The starting design is an antibody Fv set against an HTH cro/C1-type domain-containing protein from Pseudomonadota, or possibly one domain of it. Every structure and binding outcome here comes from computation, not measurement.

Target: MAKPSTRTYSRYSRDAARLLGLMIRTARIERKLTVEELAERAGVSRGLVYRAEEGDMGCAIGAVFELANIVGVPLFTPDQALMTLHTANAEKTLSLMPRSVYHSKKVINDDF

Starting design: VH: EVQLQESGPSLVKPSQTLSLTCSVTGDVSTIDEISWIRKFPGNKLEYMGYINTKSKASYHPSLKSRISITRDTSKNQYYLQLNSVTTEDTATYYCASDNTGVWGAGTTVTVSS VL: DIVLTQSPATLSVTPGDSVSLSCRASQSVDDDLHWYQQKSHESPRLLIKYANQLVSGIPSRFSGSGSGTDFTLSINSVETEDFGMYFCQQLKSSPWTFGGGTKLEIK

Folding the sequences together gives this model.
């Protein structure tokens, strides 16, 4: 994901990222892991761990999820089996919906 | 928040060991890593290395053979030793908290006969 | 080592001018780049983290932009307290490295 030169986020989104970052930091410290040890386990730089723990909105979502998983912070479910079940259910729901959102071409063509 | 203060000699002779202390006060429980950074005459900055909460240090490759970074947890103090100094080691030395971005005031060390 | 090249080396301006300072990396550092200000006889002060995130307490006239290899620090309406040295630092690869600095001075 390319990061724009400046980007604003809603307060709720910023607070969600900050809360997740605080949970990751708390769990890391409780497990007595250094920043370097967590970075090595996740395959990321020390700097990225710092960014994630600060709630930086520019972190790649996959890296943040991996950090959370390593330190035991739950994301959507605490259980891999439930994660798999919920994913399968979401895929089934999507398969019963239109494949995309579209607009009628008739309305658009009147502009010529 | 946290405060950092460097101390040590301002003059060291060539071939001797440079020893500096970083004293940390304030909310010291927020410290994850303490680093040492130096600024040469001419304003070039060099990240020398850091030490973590398990007292494991990591060093700039060019300094690895002669640098030691250590800490004393009971005193909230961090130490830099640089062996076999030359006039090229003349610089202002800073300690910094990497996760908070706070730097000490710096201490200038001249290496001269 | 990733080399950071700052330009210009010196920038002379009148208070009230708007300026841009450049930092170019020898290879991509993504957005892992900080900007510092250092005035005479003071410690460096973090202004911008991760290319474009203004640090709490830093005036909004400071802003950062760029990613990859080309980064810019902008100061809208320079004030007299803004004169001094400005450094960029990359945090992508060990060893972490700094640029050579840009001196912002009064014209």

Residues are numbered sequentially along each chain, not by an antibody convention. The Fv sits on a mostly helical, highly charged surface. Heavy-chain D32 forms salt bridges with target R25 and R28, while heavy-chain K54 and K56 pair with target E37 and E36. In the middle, heavy-chain E33, Y50 and D98 and light-chain W96 gather around target R46 and Y50. Farther along, light-chain D31, D32, K49 and Y50 meet target R51 and E54. Each variant is made from the best design so far and compared with it.

Heavy-chain S58, in CDR-H2, only grazes target E36. What does S58T do?

Prediction: The change is expected to leave affinity about the same, and the starting design stays. Threonine keeps the hydroxyl and adds a methyl group, but is just as marginal a neighbor of E36. Elsewhere, heavy-chain D32 loses contact with target Y50, at no evident cost.

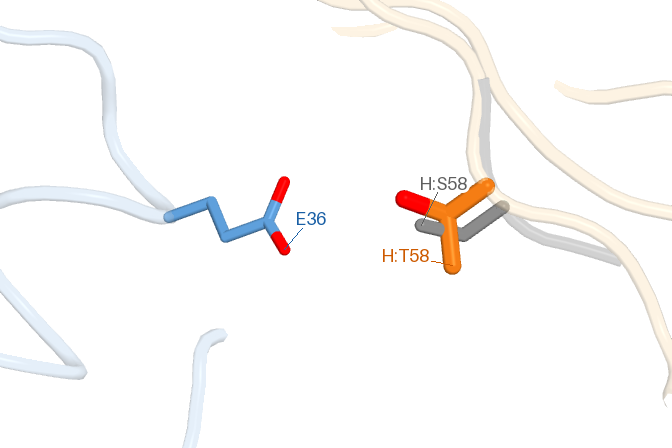
Heavy-chain S58T near target E36, with the old side chain in gray, the new one in orange and target residues in blue. The close-ups each come from a single predicted structure, whose polar contacts are dashed; the text counts only contacts that most of the models share.

Heavy-chain N99, in CDR-H3, rests against target Y50. How does N99L fare?

Prediction: Leucine is predicted to destabilize the complex and is not kept. The variant cannot be placed reliably on the target, so its contacts are unknown. Leucine is similar in size to asparagine but lacks its flat, hydrogen-bonding amide, which suggests that a purely greasy side chain suits this spot poorly.

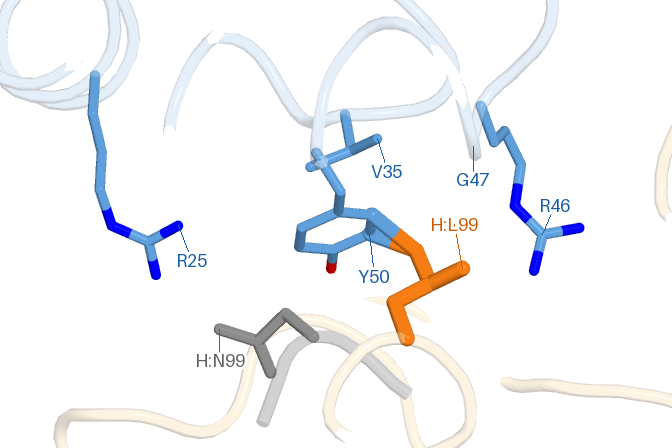
Heavy-chain N99L with target R25, V35, R46, G47 and Y50.

Light-chain N52, in CDR-L2, lies against target S5 and hydrogen-bonds to its backbone. What follows from N52Q?

Prediction: This change is predicted to be harmless but no improvement, so asparagine stays. The longer glutamine finds no lasting partner. Light-chain D31 also loses its salt bridge to target R51, and heavy-chain D32 its contact with target Y50. The hold on the target's N-terminal loop appears dispensable.

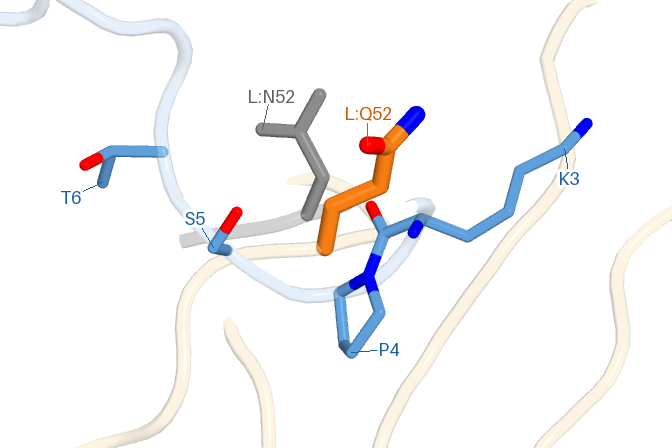
Light-chain N52Q beside target K3, P4, S5 and T6.

Light-chain Y50, also in CDR-L2, lays its ring against target R51 and E54. What happens with Y50E?

Prediction: Glutamate is expected to reduce affinity, and the change is dropped. No dependable binding arrangement emerges. An acid could in principle pair with R51, but it gives up the ring's broad surface and may bring negative charge close to target E54 and D56.

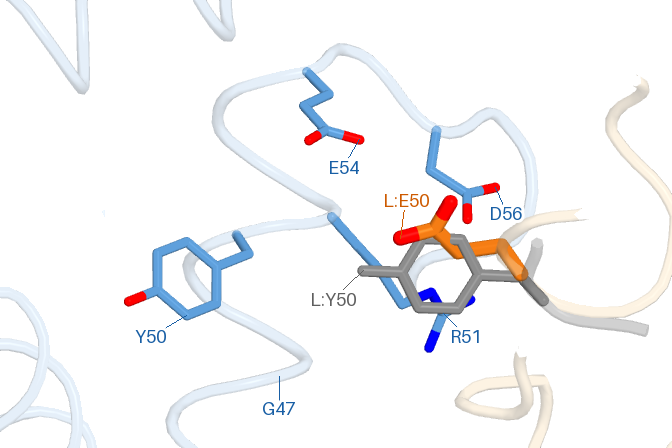
Light-chain Y50E with target G47, Y50, R51, E54 and D56.

What about light-chain Y50F, which removes just the hydroxyl from the ring that touches target R51 and E54?

Prediction: Phenylalanine is predicted to be tolerated, without a gain, and is not adopted. It keeps both contacts and also reaches target Y50, while heavy-chain D32 loses touch with that residue. The tyrosine's contribution therefore seems to come mainly from its ring.

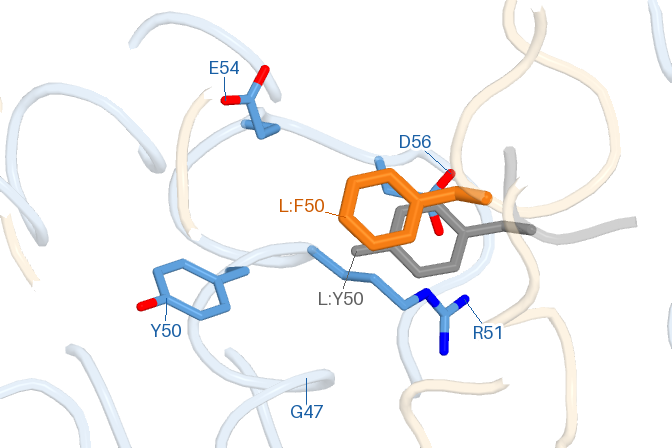
Light-chain Y50F among target G47, Y50, R51, E54 and D56.

And light-chain Y50W, which puts a larger ring system in place of the tyrosine against target R51 and E54?

Prediction: Tryptophan is predicted to stabilize the complex, and this variant becomes the best design so far. The indole spreads across target G47, Y50, R51, E54 and D56 and hydrogen-bonds to E54. It probably gains by covering more surface while offering an NH donor to the acid. Target G47, having no side chain, may leave room for the bulk.

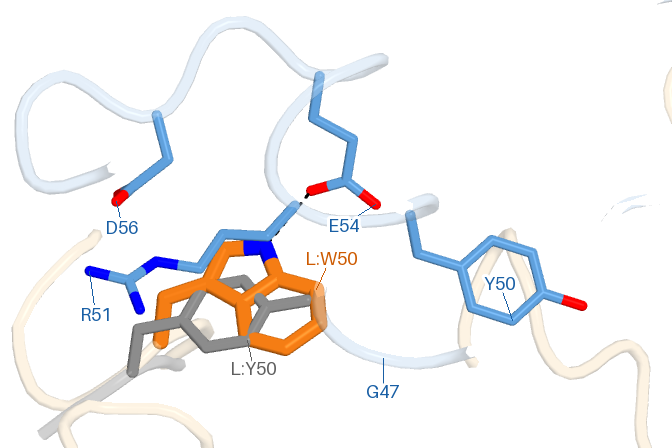
Light-chain Y50W against target G47, Y50, R51, E54 and D56.

With light-chain W50 in place, heavy-chain S58 still only brushes target E36. What does S58N do?

Prediction: Little change in affinity is expected, and serine stays. Asparagine does form a hydrogen bond with E36. That acid already has partners in heavy-chain Y50 and K56, however, and another bond may do little more than replace one to water.

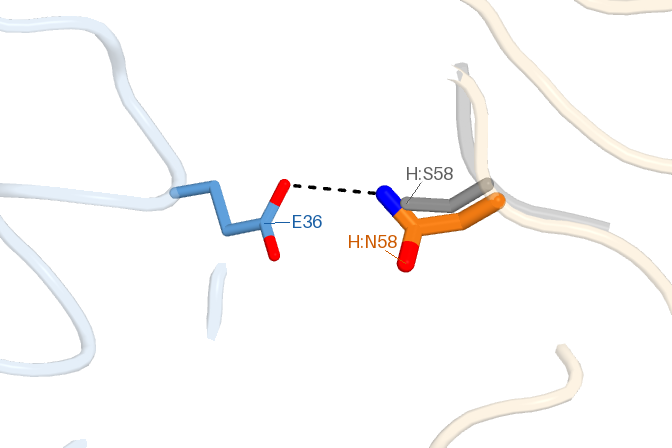
Heavy-chain S58N near target E36.

Light-chain K92, in CDR-L3, makes only glancing contact with target S45. What comes of K92I?

Prediction: The swap is predicted to be harmless, though no better, and is left behind. Isoleucine is equally peripheral to S45. Trading a flexible, charged side chain for a branched hydrophobic one probably matters little when neither engages the target closely.

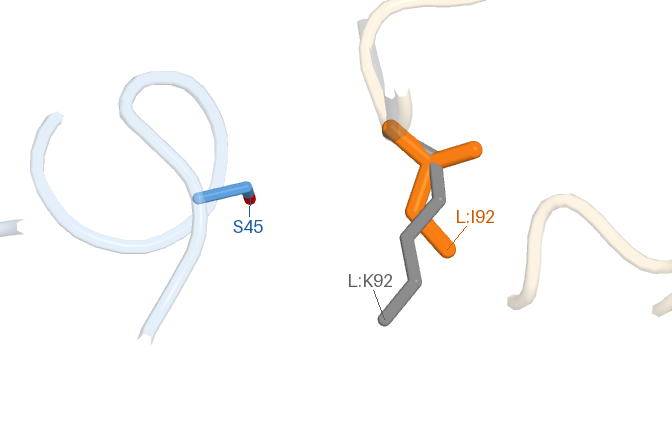
Light-chain K92I near target S45.

Light-chain D31, in CDR-L1, forms a salt bridge with target R51. How does D31E compare?

Prediction: Glutamate is predicted to be tolerated with no real advantage, so aspartate remains. The salt bridge survives the extra methylene group. Arginine's long, flexible side chain can presumably meet an acid of either length here.

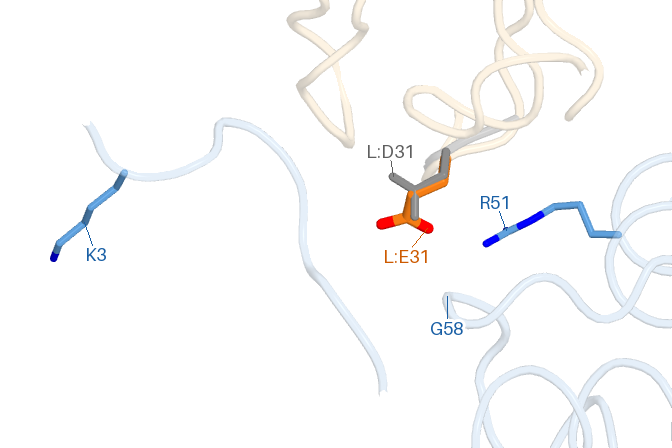
Light-chain D31E with target K3, R51 and G58.

Light-chain W50 covers target G47, Y50, R51, E54 and D56 and hydrogen-bonds to E54. What is the effect of W50R?

Prediction: Arginine is predicted to be severely damaging, and tryptophan is retained. The variant has no trustworthy placement on the target. Although the nearby acids might attract arginine, it removes the aromatic surface and could be repelled by target R51. With both charges faring poorly, this mixed patch seems to prefer a neutral ring.

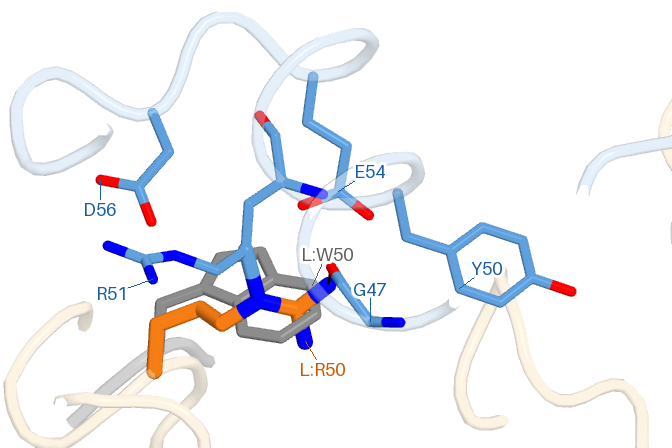
Light-chain W50R with target G47, Y50, R51, E54 and D56.

Light-chain W96, in CDR-L3, presses against target R46 and Y50. What does W96Y do?

Prediction: The change is expected to reduce affinity and is not carried forward. Tyrosine stays against R46 and adds a hydrogen bond to it, but no longer reaches target Y50. Elsewhere, light-chain D32 gains a hydrogen bond to target S45, heavy-chain T30 loses its backbone hydrogen bond to target R25, and heavy-chain D32 is no longer near the like charge of target E53. The new bonds seem not to make up for a ring that spans both R46 and Y50.

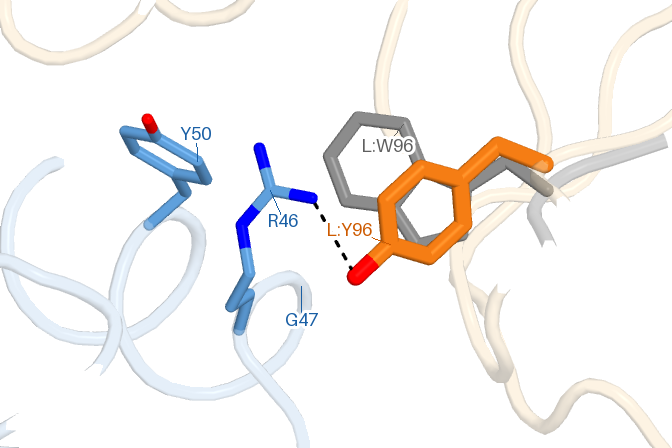
Light-chain W96Y beside target R46, G47 and Y50.

Heavy-chain K56, in CDR-H2, makes a salt bridge with target E36. What happens with K56E?

Prediction: This reversal is predicted to be harmful, so lysine stays. The salt bridge disappears, and the new glutamate sits close to target E37. An attraction has been exchanged for a likely repulsion on an acidic stretch of helix.

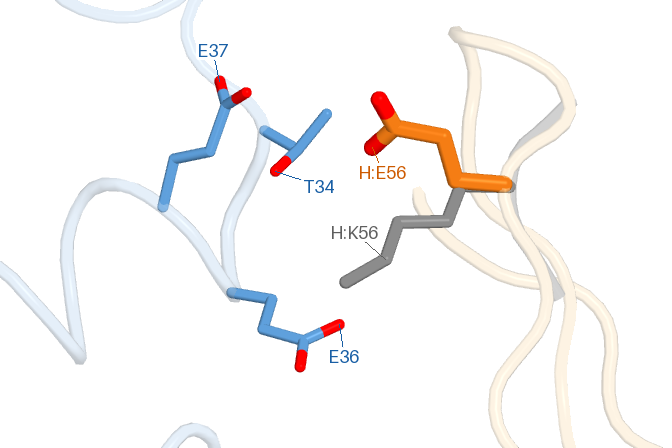
Heavy-chain K56E near target T34, E36 and E37.

Heavy-chain G101, in CDR-H3, has no persistent contact with the target. What follows from G101I?

Prediction: Isoleucine is predicted to be advantageous and joins light-chain W50 in the best design so far. It only skims target E54, which hardly explains the result. Nearby, heavy-chain N99 gains a hydrogen bond to E54, while heavy-chain D98 loses its salt bridge to target R46. The effect may be indirect, with a branched residue in place of flexible glycine reshaping or steadying the loop.

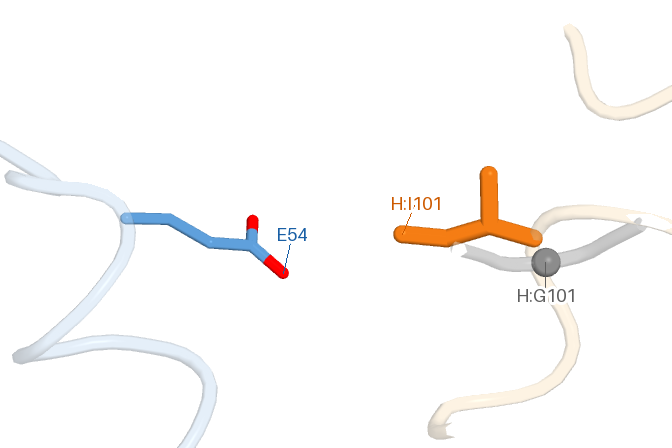
Heavy-chain G101I near target E54.

Light-chain D32, in CDR-L1, pairs with target R51 through a salt bridge. How does D32E fare?

Prediction: The longer acid is expected to enhance affinity and is carried forward. It trades the salt bridge for hydrogen bonds to target S45 and the backbone of target L48, and it also nestles against L48. Light-chain Q53 loses its hydrogen bond to target D56. The extra reach probably helps by anchoring the carboxylate at the start of this target helix, where acids are often well accommodated.

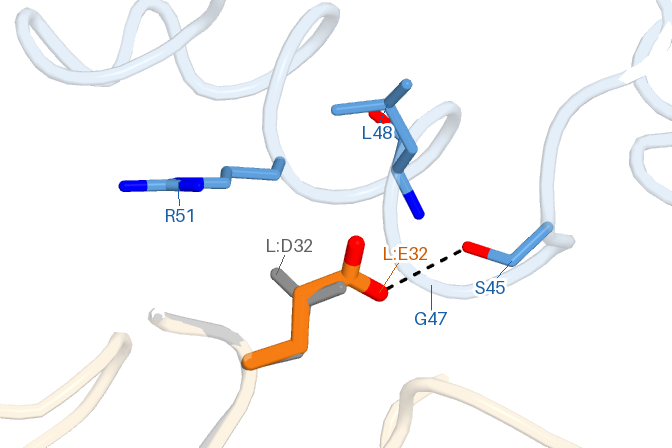
Light-chain D32E with target S45, G47, L48 and R51.

Heavy-chain D98, in CDR-H3, now just leans on target Y50. What does D98H do?

Prediction: Histidine is predicted to destabilize the complex, and aspartate is kept. The new side chain holds no consistent contact with the target. Its ring may fit poorly where the small aspartate sat, and the negative charge may have been useful near target R46 even without a direct salt bridge.

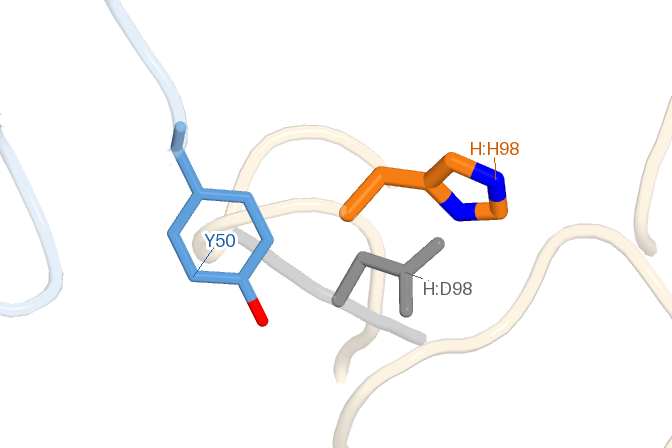
Heavy-chain D98H near target Y50.

Heavy-chain N99 now touches target Y50 and hydrogen-bonds to target E54. What is the effect of N99H?

Prediction: This change is predicted to be helpful and gives a new best design so far. Histidine preserves both interactions and also lies against E54. Light-chain E32 now touches target G47 and R51 and forms a salt bridge with R51, giving up its hydrogen bond to the target L48 backbone. Unlike leucine, tried in the starting design, histidine is flat and polar like asparagine, and its broader face probably adds useful contact.

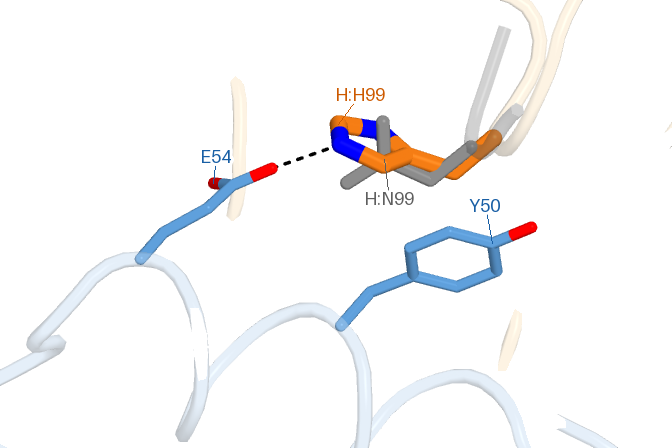
Heavy-chain N99H with target Y50 and E54.

Heavy-chain E33, in CDR-H1, forms a salt bridge with target R46 and both touches and hydrogen-bonds to target Y50. What comes of E33K?

Prediction: Lysine is expected to reduce affinity sharply and is rejected. No credible bound arrangement is found. The likely cause is that it removes a central salt bridge and a hydrogen-bond acceptor while setting a positive charge beside R46.

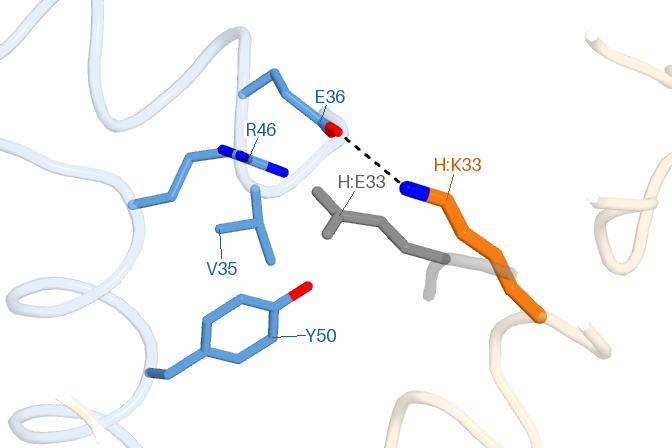
Heavy-chain E33K with target V35, E36, R46 and Y50.

The best design overall combines heavy-chain N99H+G101I with light-chain D32E+Y50W. It is predicted to bind far better than the start, and its interface is modelled with confidence. In that model, light-chain Q53 again hydrogen-bonds to target D56, and light-chain S94 hydrogen-bonds to target R46.

Final design: VH: EVQLQESGPSLVKPSQTLSLTCSVTGDVSTIDEISWIRKFPGNKLEYMGYINTKSKASYHPSLKSRISITRDTSKNQYYLQLNSVTTEDTATYYCASDHTIVWGAGTTVTVSS VL: DIVLTQSPATLSVTPGDSVSLSCRASQSVDDELHWYQQKSHESPRLLIKWANQLVSGIPSRFSGSGSGTDFTLSINSVETEDFGMYFCQQLKSSPWTFGGGTKLEIK

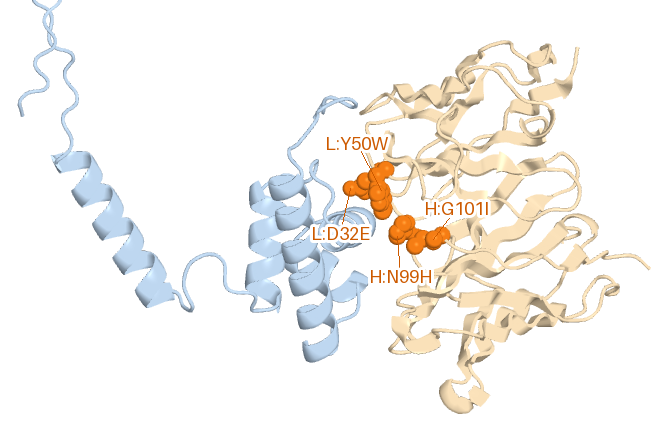
The whole final complex, with the target in pale blue, the binder in pale orange and the side chains that differ from the start as orange spheres.

Taken together, the predictions favor a binder that covers the target helix bearing R46, Y50, R51 and E54 with rings and surrounds it with matched charges. Tryptophan is the preferred residue tried at light-chain positions 50 and 96. At heavy-chain position 99, a flat hydrogen-bonding side chain, best of all histidine, suits target Y50 and E54. Isoleucine is favored over glycine at heavy-chain position 101, perhaps through loop shape.

The predictions also favor heavy-chain E33 opposite target R46, aspartate at heavy-chain position 98, the longer acid at light-chain position 32, and heavy-chain K56 opposite target E36. The salt bridges from heavy-chain D32 and K54 persist in the final model, though neither position was varied. Heavy-chain position 58 and light-chain positions 31, 52 and 92 accept the changes tried without benefit.

What the predictions argue against is reversing a paired charge, putting either charge at light-chain position 50, placing leucine at heavy-chain position 99 or histidine at 98, and giving up broad ring contact for an extra hydrogen bond.